Client: A phenylalanine near the end of my target, a DUF6883 domain-containing protein, offers its ring to a nanobody binder.

The target: MMPLQAVGMGHRPSAIYLPECDRLHIERAKIVDYLLSDGNGRGKAGFFRRLGFHSDRWEELADALRHQASSNPVCSQFDSPYGTRYVVEGSLLSPDGRWPPARIATVWLLESATSQRPRLITAFPA

The starting nanobody: QLQLVESGGGLVQAGGSMRLSCAASGTIIDYLMGWHRQAPGKQRELVAKILGTYTTYDDSVKGRFTISRDNTKNTVYLQMNSLKVEDTAVYYCAAEDEDPGGPDYWGQGTQVTVSS

Here is the predicted structure of the unmutated complex.
Amino acid sequence: MMPLQAVGMGHRPSAIYLPECDRLHIERAKIVDYLLSDGNGRGKAGFFRRLGFHSDRWEELADALRHQASSNPVCSQFDSPYGTRYVVEGSLLSPDGRWPPARIATVWLLESATSQRPRLITAFPA
Amino acid sequence: QLQLVESGGGLVQAGGSMRLSCAASGTIIDYLMGWHRQAPGKQRELVAKILGTYTTYDDSVKGRFTISRDNTKNTVYLQMNSLKVEDTAVYYCAAEDEDPGGPDYWGQGTQVTVSS
Repeated sequence: MMPLQAVGMGHRPSAIYLPECDRLHIERAKIVDYLLSDGNGRGKAGFFRRLGFHSDRWEELADALRHQASSNPVCSQFDSPYGTRYVVEGSLLSPDGRWPPARIATVWLLESATSQRPRLITAFPA
Repeated sequence: QLQLVESGGGLVQAGGSMRLSCAASGTIIDYLMGWHRQAPGKQRELVAKILGTYTTYDDSVKGRFTISRDNTKNTVYLQMNSLKVEDTAVYYCAAEDEDPGGPDYWGQGTQVTVSS
């Protein structure tokens, strides 16, 4: 039986979702200094900027990433020395309004000792 | 400071297969590992990524390429099947550090040339 909270998010009863997915933690530095930083050399910043995201409105990308991660099931999880890692694949709603939406993977860490909120590690085109 | 060295590239006929290897100087279990490629006159593009058991592929290689890893050898592989001339590129291994602002690591690249 699916929890009432999960029904409000459109969750499927047979799927596993991130724990505490309504309280996902995203550091500003992860958005501004990593995902939207030209210095990483991989075109991540170019990818997100082509979708209409911009560092002076970093909260738009953070919110889109939270929505992506809370609306889709976990597709992979594994334990590490620092805690449990979760991968969520799904559509990223973006300011450019593209259809279909770009698909991405987001990676989250739930630290075993210090936090009940998954924290964003990275995101990339899927 | 992680060092990555690619190997296994070379010349292959279209329809053929090739396996690339990326040897890391240290433990890779917590890194998001990936293969990228850069064809002449084009920007570097993602080919495949692996983290734990999760894998993802660019649409142009799905069903033909398989990324895998051997954590005991600190090595990542790219098995490339049904190769096309369009797959001709320099292939780079990359590792993403999980720390915010931490550096990404790249290998020097290995050339793959697919002849018709």

What surrounds that ring?

Consultant: That is target F124, against which binder L32, K49, Y54 and T56 rest. Nearby, the binder's acidic side chains pair with target R42, K44 and R85. Numbering is sequential along each chain, with no antibody scheme. None of these binders has been made or tested, so structures and outcomes alike are predictions.

Client: The first round is P103Y in CDR3, where the proline has no lasting target contact. Does binding go down?

Consultant: No, predicted binding goes up, making this the incumbent, the design that further changes build on. The tyrosine only grazes target R42, but binder D97 gains a backbone hydrogen bond to that arginine, and binder K49 no longer crowds it with like charge. The benefit may come indirectly, through loop shape.

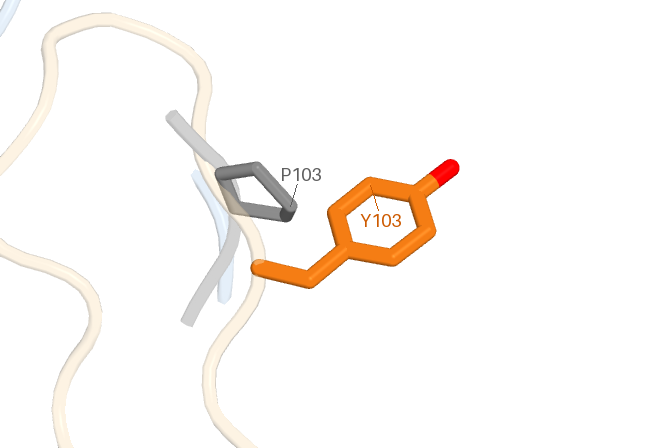
P103Y, with the old side chain gray and the new orange; target residues, blue in close-ups, are too distant to appear here. Dashes in these pictures mark polar contacts in a single prediction; the description keeps to bonds found in a majority of the models.

Client: Binder D104 lies against target R42 in a salt bridge. Any penalty from D104E?

Consultant: Yes, a predicted penalty, so D104 stays. Glutamate pairs with target K44 instead, and binder D97 loses its bond to target R42. The extra carbon seems to redirect the charge unhelpfully in this design.

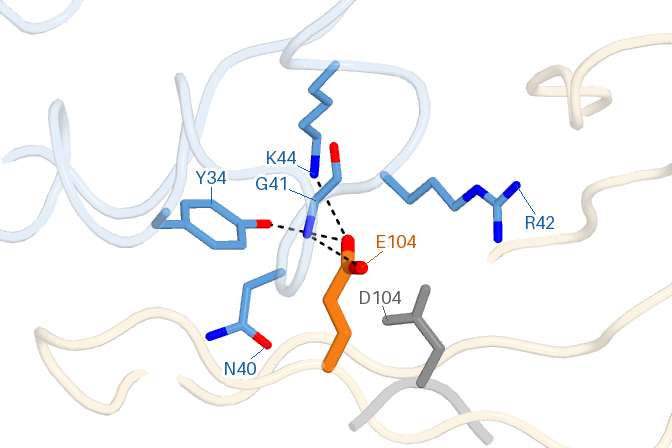
D104E with target Y34, R42 and K44.

Client: Binder I29 rests on target F78, which binder G52 brushes. Binder Y54 contacts target C75, V87, A105 and F124 and hydrogen-bonds to E89. Do I29V, G52L and Y54N reduce affinity?

Consultant: Yes, they sharply reduce predicted affinity and are dropped. No reliable pose emerges. Asparagine may cover the tyrosine's nonpolar patch poorly, or leucine may crowd the turn, but their effects cannot be separated.

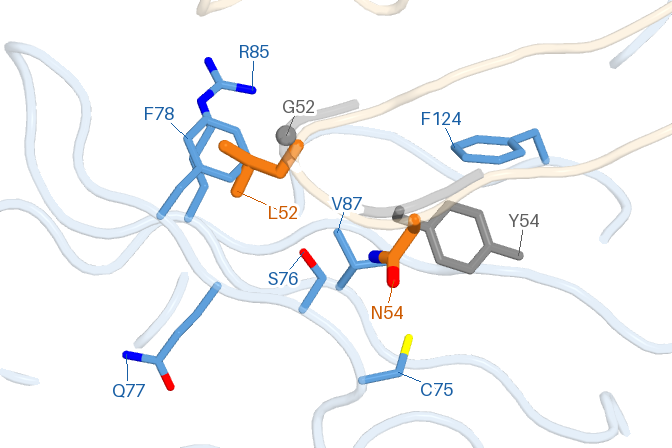
Y54N and G52L laid onto the earlier pose, with target F78, V87 and F124.

Client: Binder E98 forms a salt bridge with target R85, makes a backbone hydrogen bond to K30, and touches I121 and T122. How would you classify binding after E98D?

Consultant: About unchanged in the prediction, so the incumbent stays. Aspartate keeps all those contacts except target T122, suggesting that the shorter acid reaches far enough.

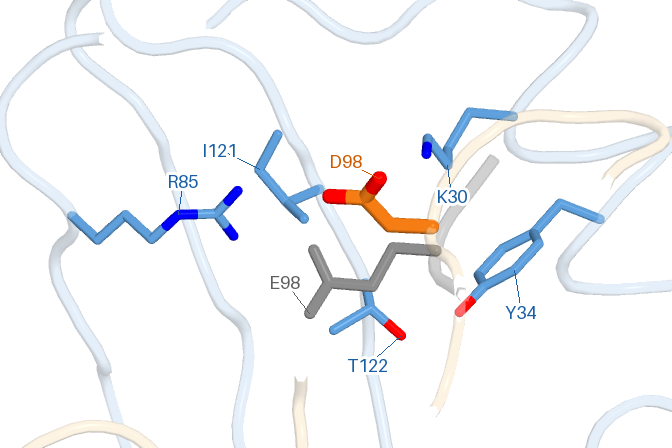
E98D with target K30, R85, I121 and T122.

Client: Binder D30 pairs with target R85 and hydrogen-bonds to S80, while binder Y103 grazes target R42. Can a variant with D30I and Y103F out-bind the incumbent?

Consultant: No, it is predicted to fall short. Isoleucine meets target Y82 and makes a backbone hydrogen bond to R85, while phenylalanine has no stable partner. Losing the charge, the hydroxyl or both could be responsible.

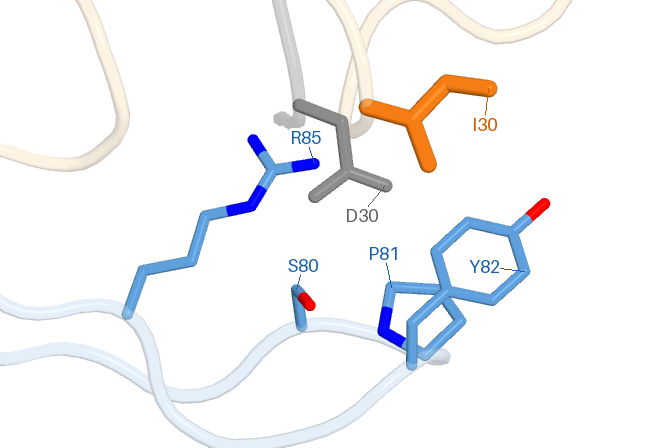
D30I with target S80, Y82 and R85.

Client: Binder E96 forms a salt bridge with target K44. Tell me whether E96K improves affinity.

Consultant: No, computed affinity drops steeply. The lysine finds no lasting contact, and binder E98 loses its backbone bond to target K30. Reversing the charge probably turns attraction into repulsion in this basic patch.

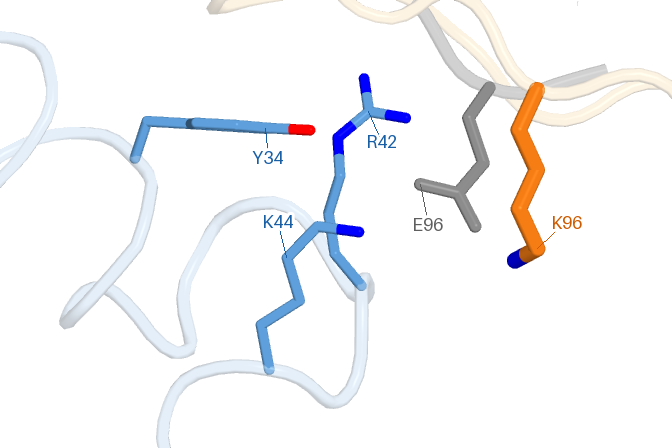
E96K with target Y34, R42 and K44.

Client: In CDR2, L51 sits against target F78 and V107. Does binding go down after L51D?

Consultant: Yes, modelled binding goes down. The nanobody adopts a different pose, with the aspartate paired to target K30 and R119. A charge is presumably unwelcome on the leucine's hydrophobic surface, and the new salt bridges do not compensate.

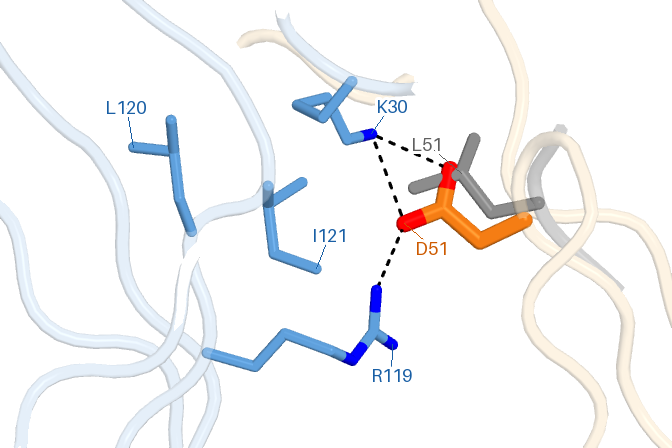
L51D with target K30 and R119, the old binder laid onto the new pose.

Client: Binder L32, K49 and Y54 all touch target F124, with the tyrosine also covering its patch beside target E89. Any penalty from L32M, K49N and Y54R?

Consultant: Yes, a large predicted penalty, with no dependable pose. Disturbing three partners of one ring may undo the packing there, though no single change can be blamed.

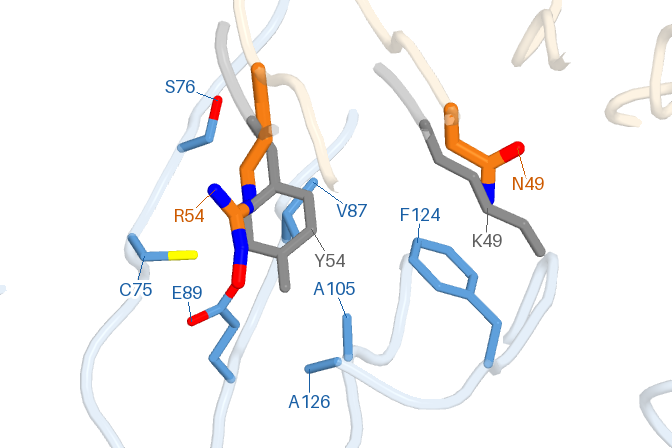
Y54R and K49N with target V87, E89 and F124.

Client: Binder T56 skims target F124, P125 and A126, binder E98 pairs with target R85, and binder D99 brushes target K30 and Y34. Do T56N, E98D and D99S reduce affinity?

Consultant: No, they raise predicted affinity, and all three enter the incumbent. N56 settles against target F124. D98 keeps target R85 and I121, adding L109 and a backbone bond to R119, while S99 takes over the backbone bond to target K30. Since E98D alone is neutral, the gain probably needs at least one companion.

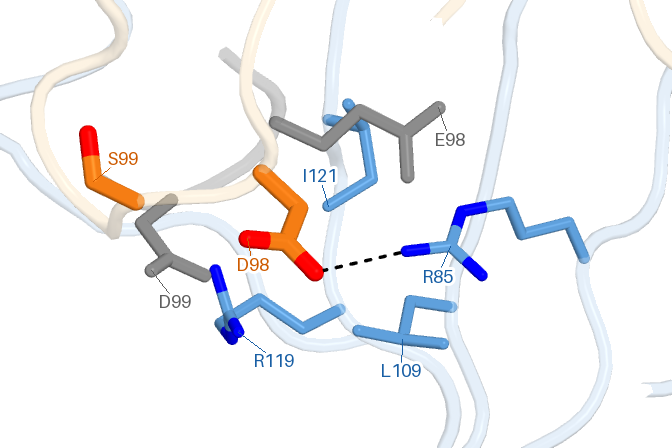
E98D and D99S with target R85, L109, R119 and I121, the old binder laid onto the new pose.

Client: Binder Y54 now contacts target C75, S76, V87, E89 and F124, and binder D97 just reaches target I121. Classify binding after Y54I with D97S.

Consultant: Greatly decreased, by prediction, and no trustworthy pose remains. Isoleucine is hydrophobic but lacks tyrosine's flat ring and hydroxyl, a plausible cause, although D97S may contribute.

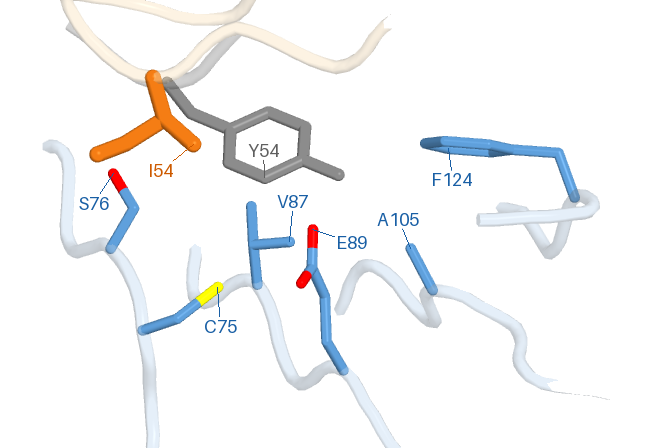
Y54I laid onto the earlier pose, with target C75, V87, E89 and F124.

Client: Binder T53 grazes target S76. Binder D104 now hydrogen-bonds to target Y34, makes a backbone bond to N40 and pairs with K44. Can T53D with D104E out-bind the incumbent?

Consultant: Yes, it is predicted to, and both changes carry forward. D53 has no steady partner, while E104 lies against target Y34 and keeps N40 and K44. These contacts do not explain the gain. D104E alone loses in the earlier design, so T53D or the altered CDR3 may make the difference.

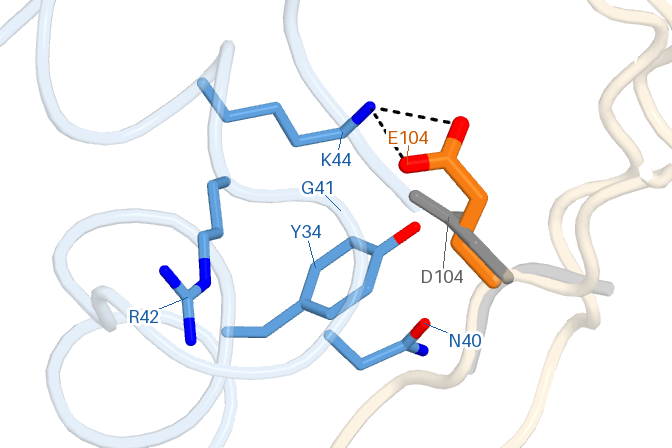
D104E with target Y34, N40 and K44.

Client: Binder E96 hydrogen-bonds to target Y34 and T122 and pairs with K44, while binder Y103 rests on target N40. Do E96D and Y103H improve affinity?

Consultant: No, expected affinity drops. D96 keeps only target Y34, which the histidine merely brushes. The shorter acid probably cannot span all three partners, though Y103H may also cost something.

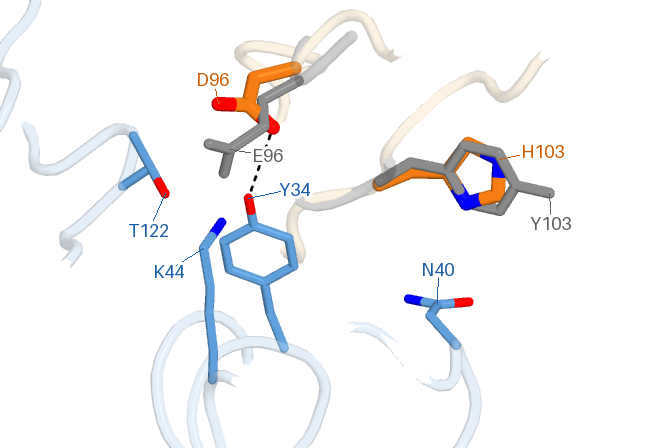
E96D and Y103H with target Y34, N40, K44 and T122.

Client: Binder L32 and N56 touch target F124, and binder Y103 touches target N40. Does binding go down with L32E, N56F and Y103S?

Consultant: Yes, predicted binding goes far down. E32 still meets target F124, F56 moves to target P125 and A126, and S103 loses contact. Placing a charge against the nonpolar ring is one possible cause among the three changes.

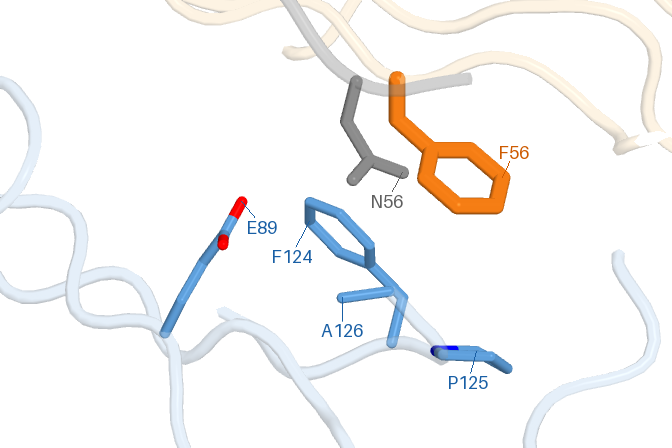
N56F with target F124, P125 and A126.

Client: Binder P100 leans on target E27. Any penalty from P100N?

Consultant: Yes, a computed penalty. Asparagine holds no lasting contact, and the pose shifts, rearranging CDR2 contacts too. Proline's rigidity may help position CDR3.

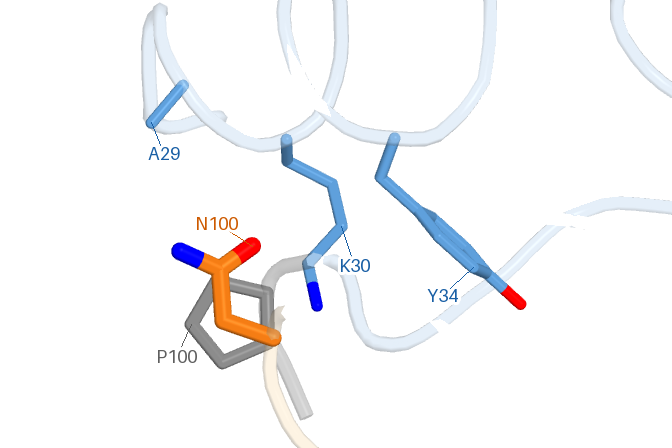
P100N with target A29, K30 and Y34, the old binder laid onto the new pose.

Client: Binder N56 rests on target F124, and binder G102 skims target K30 and Y34. Do N56S and G102V reduce affinity?

Consultant: Yes, they reduce modelled affinity. Serine hardly reaches target F124, valine has no stable contact, and binder D98 trades target R85 for K30 and R119. Thinner packing or a loop deprived of glycine's flexibility could explain it.

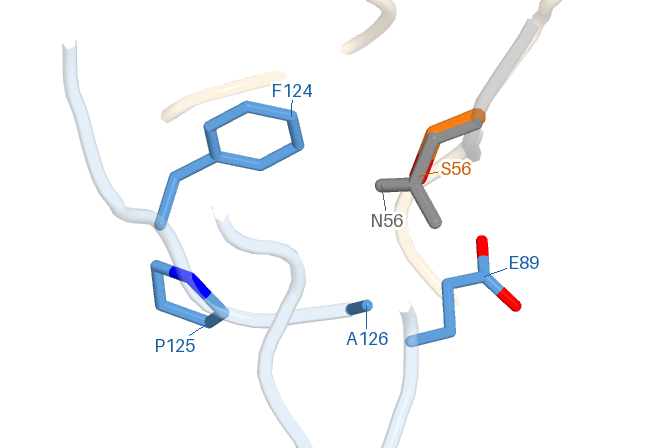
N56S with target F124, P125 and A126.

Client: In CDR1, I29 touches target F78, while D30 contacts target S80 and Y82 and pairs with R85. Classify binding after I29V with D30I.

Consultant: Essentially unchanged in the prediction, so neither is adopted. V29 retains target F78, and I30 lies against target Y82 and R85, with a backbone bond to the latter. Packing may replace the salt bridge. That casts suspicion on Y103F in the earlier D30I round, though the backgrounds differ.

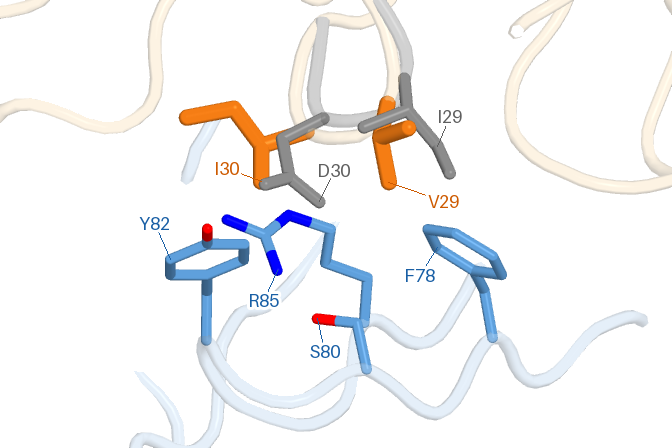
D30I and I29V with target F78, S80, Y82 and R85.

Client: Binder K49 touches target F124 and sits near the like-charged K44, binder L51 contacts target F78 and R85, and binder E96 holds target Y34, K44 and T122. Can K49L, L51Q and E96F out-bind the incumbent?

Consultant: No, the variant is predicted to fall far short, without a credible pose. Any relief of repulsion is probably outweighed by losing the acid and the leucine, consistent with the single changes at those positions.

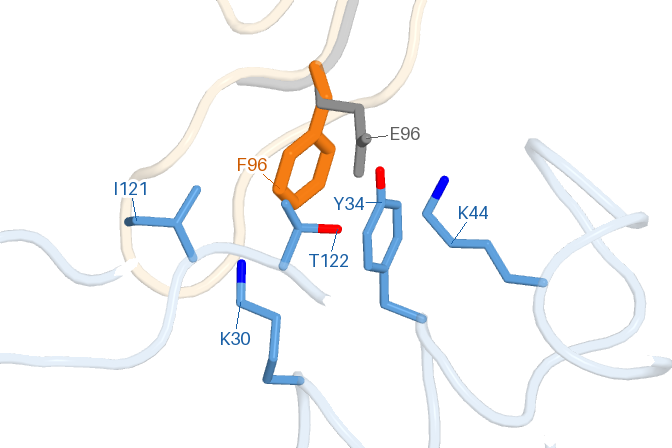
E96F laid onto the earlier pose, with target Y34, K44 and T122.

Client: Which design is best overall?

Consultant: The incumbent carrying T53D, T56N, E98D, D99S, P103Y and D104E. It is predicted to bind far better than the start, with a confidently modelled interface.

Its sequence: QLQLVESGGGLVQAGGSMRLSCAASGTIIDYLMGWHRQAPGKQRELVAKILGDYTNYDDSVKGRFTISRDNTKNTVYLQMNSLKVEDTAVYYCAAEDDSPGGYEYWGQGTQVTVSS

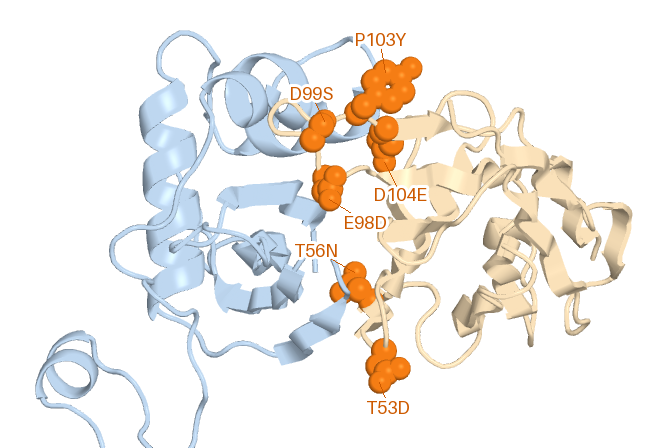
The whole final complex, target pale blue and binder pale orange, with side chains that differ from the start as orange spheres.

Client: What does this target want from a binder?

Consultant: The predictions favor nonpolar packing beside well-placed acids. Binder Y54 covers target C75, V87 and F124 while bonding to E89; every replacement fares badly, though always alongside other changes. Binder L32, K49 and N56 also surround target F124, and a hydrophobic residue at binder position 51 suits target F78.

In CDR3, they favor glutamate at 96 for target Y34, K44 and T122, either acid at 98 for target R85, proline at 100 and tyrosine at 103. The preferred acid at binder position 104 may depend on its neighbours, while 29 and 30 tolerate a joint swap to valine and isoleucine. Avoid a positive charge at binder position 96, an acid at 51, and replacing several partners of target F124 at once.